# Nanobody design against a Chloroflexota HicB antitoxin

The target is a type II toxin-antitoxin system HicB family antitoxin from Chloroflexota, or possibly one domain of it.

Target sequence: MKLYNIRLNLEWDEASQTYSVTSPDVPEMFTFGRNLAEIQRNVQEAVELLLEVLDERGETRPVALQPFESTELMLPVPA

Starting nanobody, numbered sequentially along the chain: QVQLVESGGGLVQAGGSLRLSCAASGITISNAIVGWYRQAPGKERELVAGIAIFIDVTYYADSVKGRFTISRDNAKNTVYLQMNSLKPEDTAVYYCAAIVRDNPRSFYWGQGTQVTVSS

Every structure and outcome here comes from a prediction, and no binding has been measured.

## 1. Gly50→Val/Ile51→Val

The starting nanobody is the first template, and its CDR2 residues Gly50 and Ile51 both graze the target's Phe30. With valine at each position, the design ranks lower and has no reliable predicted pose. A branched side chain may not fit where glycine sits, though the shortening of Ile51 could also matter.

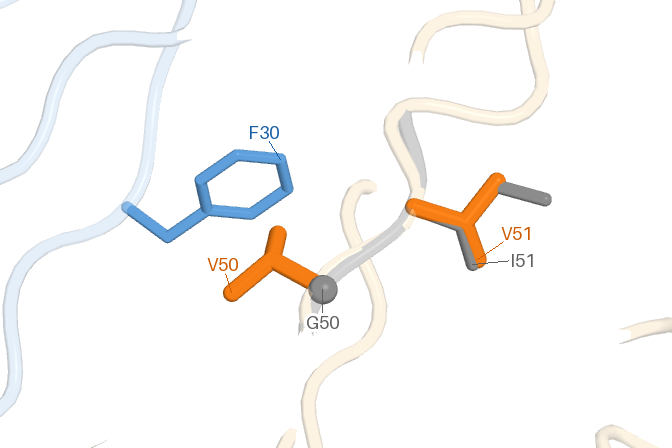
Gly50→Val/Ile51→Val laid onto the template's pose near target Phe30, with old side chains gray, new ones orange and target residues blue. Dashes in these pictures mark polar contacts in a single prediction; only those that persist from model to model count as bonds in the text.

## 2. Gly50→Lys

This trial changes only Gly50, beside the target's Phe30. The predicted effect is negative, and the complex cannot be modelled with confidence. A long, charged side chain probably finds too little room against the aromatic ring.

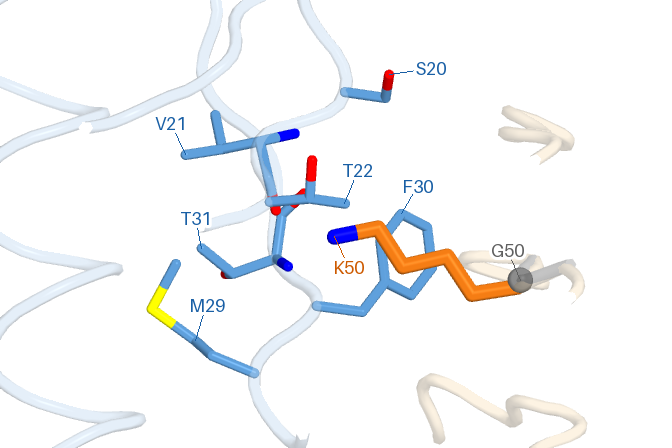
Gly50→Lys laid onto the template's pose, with target Ser20, Thr22, Met29 and Phe30.

## 3. Val57→Ile

Val57 in CDR2 rests against Thr18 and Ser20 on a target strand. Adding one carbon is computed to be unfavorable. The fit against these small residues may already be snug, but there is no dependable pose in which to check.

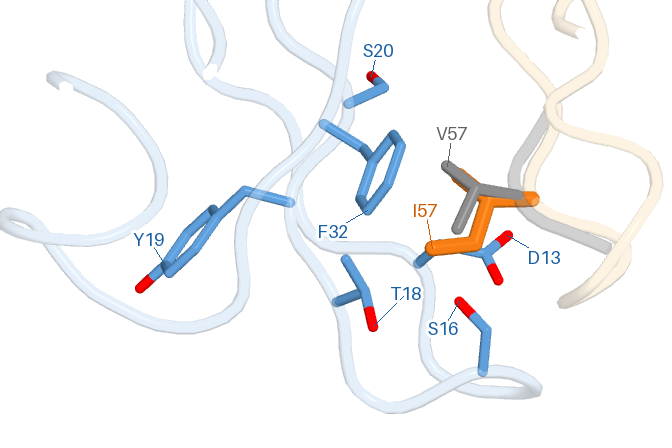
Val57→Ile laid onto the template's pose, with target Ser16, Thr18, Ser20 and Phe32.

## 4. Ile55→Asn/Asp56→His

In CDR2, Ile55 lies against the target's Phe32, while Asp56 brushes its Asp13 and Ser16. The double replacement ranks lower and leaves the binding mode uncertain. Polar asparagine is plausibly a poorer partner for a phenyl ring than isoleucine, although the histidine may share the blame.

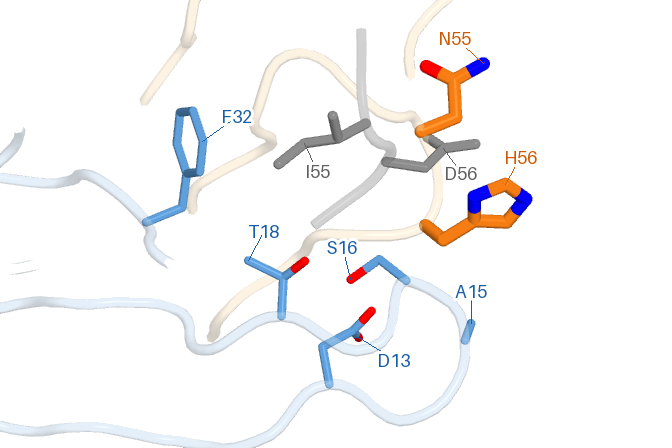
Ile55→Asn/Asp56→His laid onto the template's pose, with target Asp13, Ser16 and Phe32.

## 5. Gly50→Asp/Asp56→Gly

Gly50, next to the target's Phe30, gains a carboxylate, and Asp56, at the edge of the target's Asp13 and Ser16, loses one. The predicted effect is negative, with no trustworthy pose. Valine, lysine and aspartate at position 50 all appear in lower-ranked designs, which suggests a shortage of space, though only lysine is tested alone.

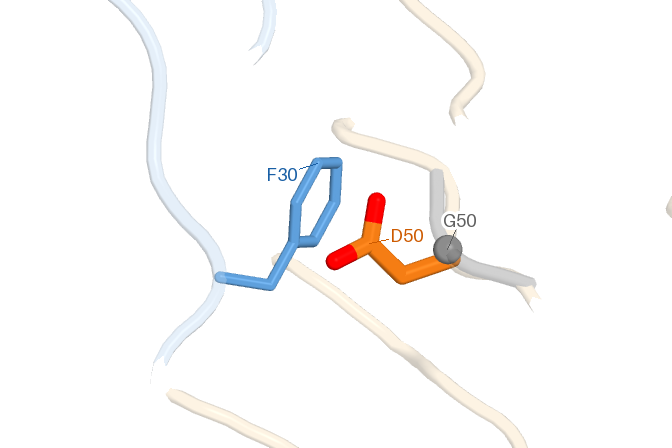
Gly50→Asp laid onto the template's pose beside target Phe30.

## 6. Ser106→Gly

Ser106 in CDR3 has no consistent contact with the target. Replacing it with glycine is computed to be favorable, and this design becomes the template.

Gly106 only skims the target's Leu49, but its neighbors change partners along the target helix. The binder's Arg105 leaves Glu45 and forms a salt bridge with Glu52, while the binder's Arg101 gains contact with Glu45 and a hydrogen bond to Asn42. Glycine allows backbone angles that other residues disfavor, so it probably lets the loop settle differently.

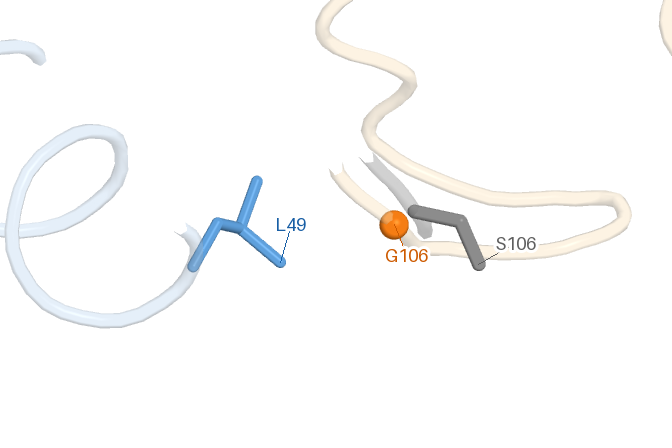
Ser106→Gly beside target Leu49.

## 7. Phe54→Leu/Tyr59→Lys

Two aromatic CDR2 residues change: Phe54, which meets the target's Phe32, and Tyr59, which covers its Thr22 and Phe30. The variant ranks lower, and its placement on the target is unresolved. Losing two rings from a surface built around phenylalanines is a likely cause, but their separate contributions are unknown.

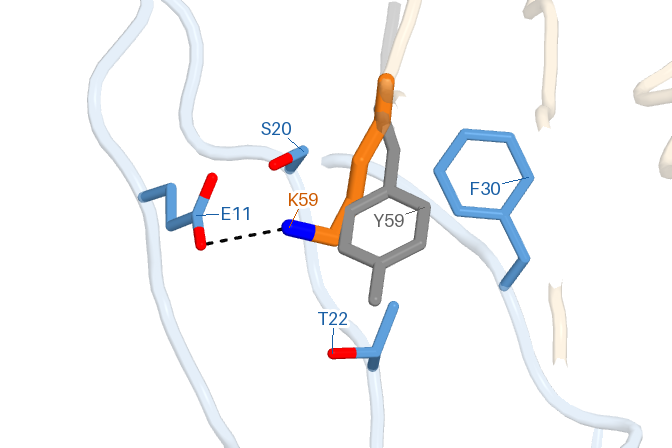
Tyr59→Lys with target Glu11, Ser20, Thr22 and Phe30.

## 8. Ile99→Trp/Arg101→Tyr

In CDR3, Ile99 makes only glancing contact with the target's Phe30, Ala46 and Leu49. Arg101 hydrogen-bonds to the target's Asn42 and forms a salt bridge with its Glu45. The predicted effect of the pair is strongly positive, and both replacements enter the template.

Trp99 spans the target's loop and helix, contacting Glu28, Met29, Ala46, Leu49 and Leu50. Tyr101 gives up the arginine's polar bonds and lies along Glu45, Ala46 and Leu49. The framework's Leu47 loses contact with target Phe30. Broad rings appear to cover this largely hydrophobic patch well enough to outweigh those losses, although the trial does not divide the credit between them.

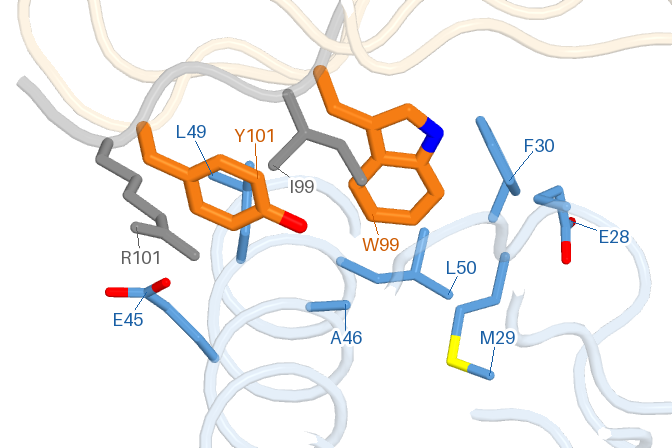
Ile99→Trp/Arg101→Tyr with target Glu28, Met29, Glu45, Ala46, Leu49 and Leu50.

## 9. Ile51→Phe/Arg105→Asn

Ile51 in CDR2 lightly touches the target's Phe30. Arg105 in CDR3 leans on the target's Leu49 and pairs with its Glu52. This combination ranks far lower than the template.

Phe51 gains no firmer hold on Phe30, and Asn105 loses the salt bridge and hardly reaches Leu49. Elsewhere, the binder's Val57 and Phe107 lose target Phe32 and Glu28 respectively, while its Leu47 and Phe107 gain Phe30 and Leu49. Losing arginine's reach and charge is the most visible explanation, but the bulkier Phe51 could also disturb CDR2.

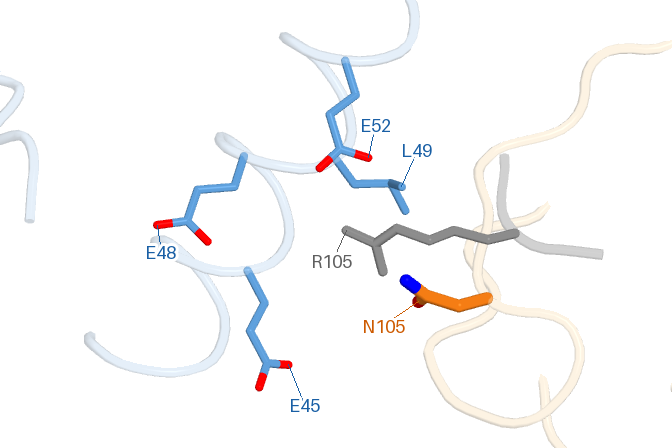
Arg105→Asn with target Glu45, Glu48, Leu49 and Glu52.

## 10. Phe107→Tyr

Phe107 in CDR3 sits against the target's Glu28 and Leu50. Adding a hydroxyl is computed to be unfavorable. Tyr107 keeps both contacts and gains a backbone hydrogen bond with the target's Arg57, so the contacts do not explain the result.

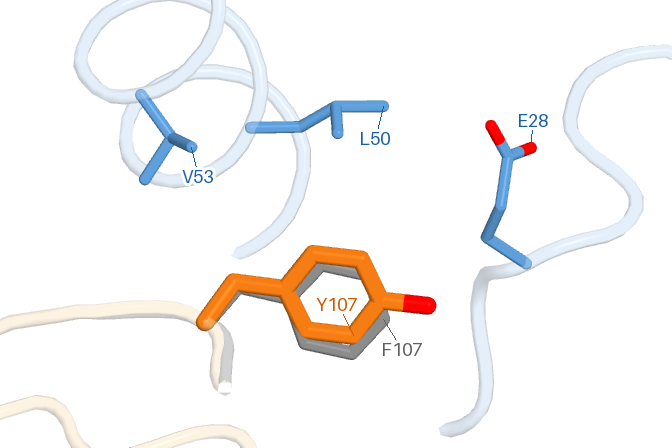
Phe107→Tyr with target Glu28, Leu50 and Val53.

## 11. Trp99→Lys

Trp99 in the template touches the target's Glu28, Met29, Ala46, Leu49 and Leu50. With lysine in its place, the predicted effect is strongly negative.

Lys99 retains only Leu49 and forms no salt bridge with Glu28. New contacts from the binder's Leu47 to target Phe30, and from its Phe107 to target Val53, do not compensate. This single replacement shows how much the design depends on Trp99, probably because a slender, charged chain cannot fill the space that the indole occupies.

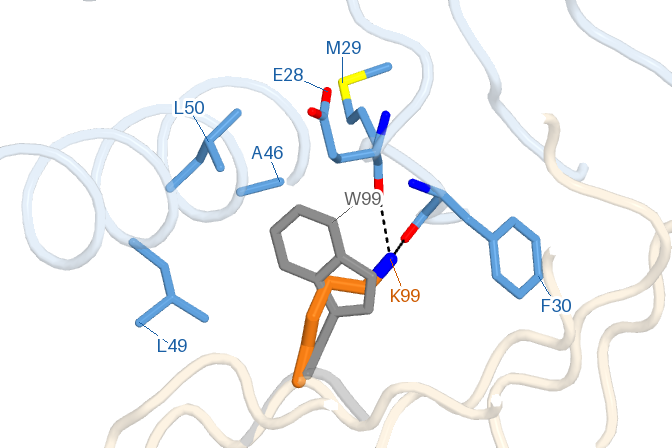
Trp99→Lys with target Glu28, Met29, Phe30, Ala46, Leu49 and Leu50.

## 12. Ala52→Arg/Tyr101→Arg

Ala52 in CDR2 contacts the target's Phe32, and Tyr101 in CDR3 covers its Glu45, Ala46 and Leu49. With arginine at both positions, the design ranks much lower and no convincing pose emerges. Earlier templates hold a pose with Arg101, so that residue is not inherently incompatible. The cost may come from losing the ring, from crowding at position 52, or from both.

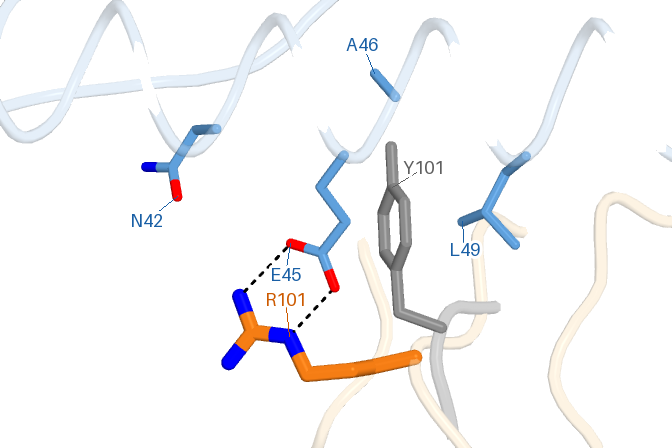
Tyr101→Arg with target Asn42, Glu45, Ala46 and Leu49.

## 13. Ile55→Leu/Asp56→Lys

Ile55 rests on the target's Phe32, and Asp56 lies at the fringe of its Asp13 and Ser16. The two replacements together are computed to be unfavorable. Leu55 still meets Phe32, and Lys56 stays peripheral, with no salt bridge to Asp13. These unchanged contacts leave the decline unexplained. Every variant at position 56 ranks lower, but each carries a second replacement.

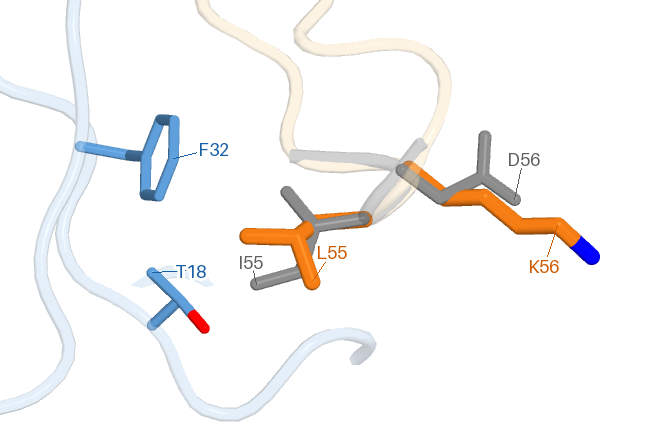
Ile55→Leu/Asp56→Lys with target Thr18 and Phe32.

## 14. Ala52→Lys

Ala52, against the target's Phe32, is now replaced alone. The predicted effect is neutral, and the template keeps alanine.

Lys52 maintains the contact, presumably through its aliphatic stem, while nearby contacts shift. The binder's Ile33 and Ile55 lose Phe32 and its Tyr59 gains it. The binder's Val57 trades target Ser20 for Ser16, and its Leu47 regains Phe30. These exchanges seem to cancel, and they show that position 52 can hold a long, positive side chain.

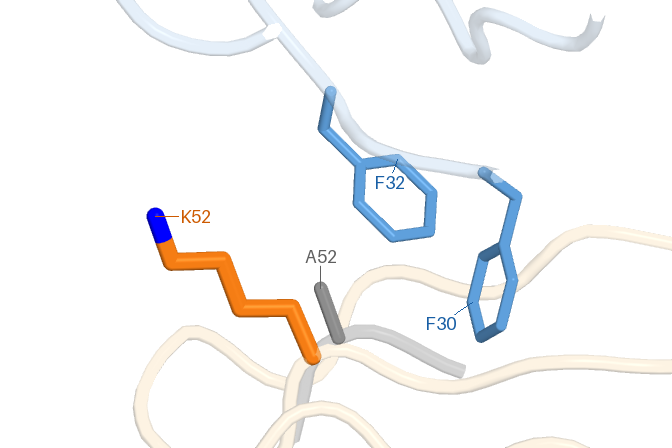
Ala52→Lys with target Phe30 and Phe32.

## 15. Tyr101→Phe

Tyr101 lies along Glu45, Ala46 and Leu49 of the target helix. Without its hydroxyl, the design ranks about the same, and tyrosine stays in the template. Phe101 keeps the same partners, and the binder's Ile33 in CDR1 picks up target Thr31. The ring therefore seems to supply the useful contact, with little help from the hydroxyl.

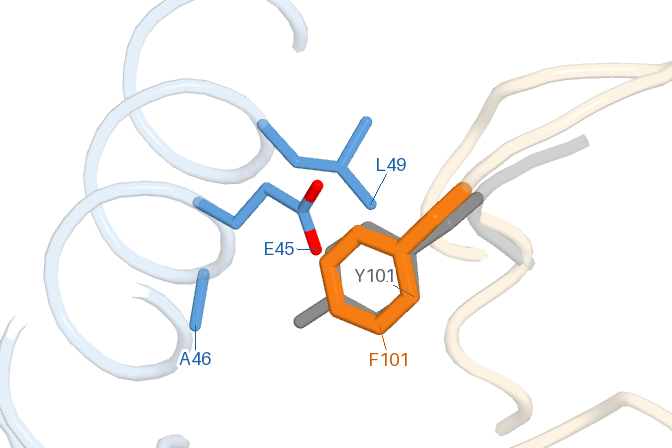
Tyr101→Phe with target Glu45, Ala46 and Leu49.

## 16. Ala52→Lys/Phe107→Leu

Ala52 contacts the target's Phe32, and Phe107 contacts its Glu28 and Leu50. The design with both replacements ranks higher and becomes the template.

Lys52 stays against Phe32, while Leu107 makes only light contact with the target's Leu49, Leu50, Val53 and Arg57. Much of the shift seen in trial 14 recurs, and the binder's Tyr59 also leaves target Phe30. Because Lys52 alone is neutral, the gain points to Leu107 or to the combination. A smaller side chain may sit more easily beside the helix, which would also fit the result with tyrosine, but the contacts do not establish this.

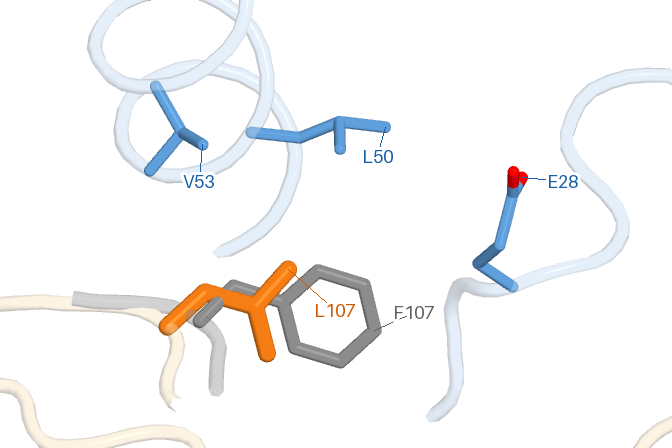
Phe107→Leu with target Glu28, Leu50 and Val53.

## The best design

The design from trial 16 is the best overall. It carries Ala52→Lys/Ile99→Trp/Arg101→Tyr/Ser106→Gly/Phe107→Leu, ranks far higher than the start and has a confidently predicted interface.

Final nanobody: QVQLVESGGGLVQAGGSLRLSCAASGITISNAIVGWYRQAPGKERELVAGIKIFIDVTYYADSVKGRFTISRDNAKNTVYLQMNSLKPEDTAVYYCAAWVYDNPRGLYWGQGTQVTVSS

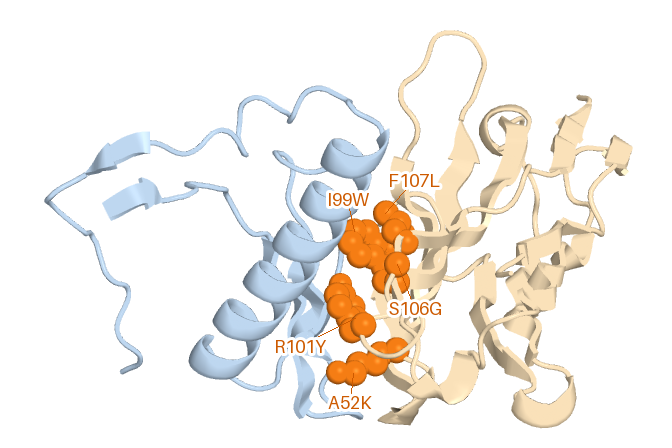
The final complex, with the target pale blue, the binder pale orange and the side chains that differ from the start as orange spheres.

## What this target wants from a binder

The predictions favor aromatic coverage of the target's hydrophobic helix face, around Ala46, Leu49 and Leu50. The best-supported requirement is a large ring at binder position 99, where tryptophan also reaches target Glu28 and Met29. Tyrosine and phenylalanine serve equally at 101. Nearby, the predictions favor glycine at 106, leucine at 107 (tested only with Lys52) and, less certainly, Arg105 paired with target Glu52.

A second patch centers on the target's Phe30 and Phe32. In the final model, the binder's Ile33 and Leu47 cover Phe30, while its Lys52, Val57 and Tyr59 gather around Phe32 and the neighboring strand. The predictions favor keeping glycine at 50 and valine at 57, and accept alanine or lysine at 52. Two framework contacts are present in both the starting and final models, though neither is tested: Tyr37 hydrogen-bonds to the backbone of target Glu28, and Lys65 forms a salt bridge with target Glu11.

The predictions argue against added bulk at binder positions 50 and 57, lysine at 99 and tyrosine at 107. Paired replacements also suggest caution about removing the rings at 54 and 59 or altering Ile55 and Asp56. Although the target offers many acidic residues, no added positive charge is shown to help by itself, and the largest computed gain comes with trading a salt bridge for broader nonpolar contact.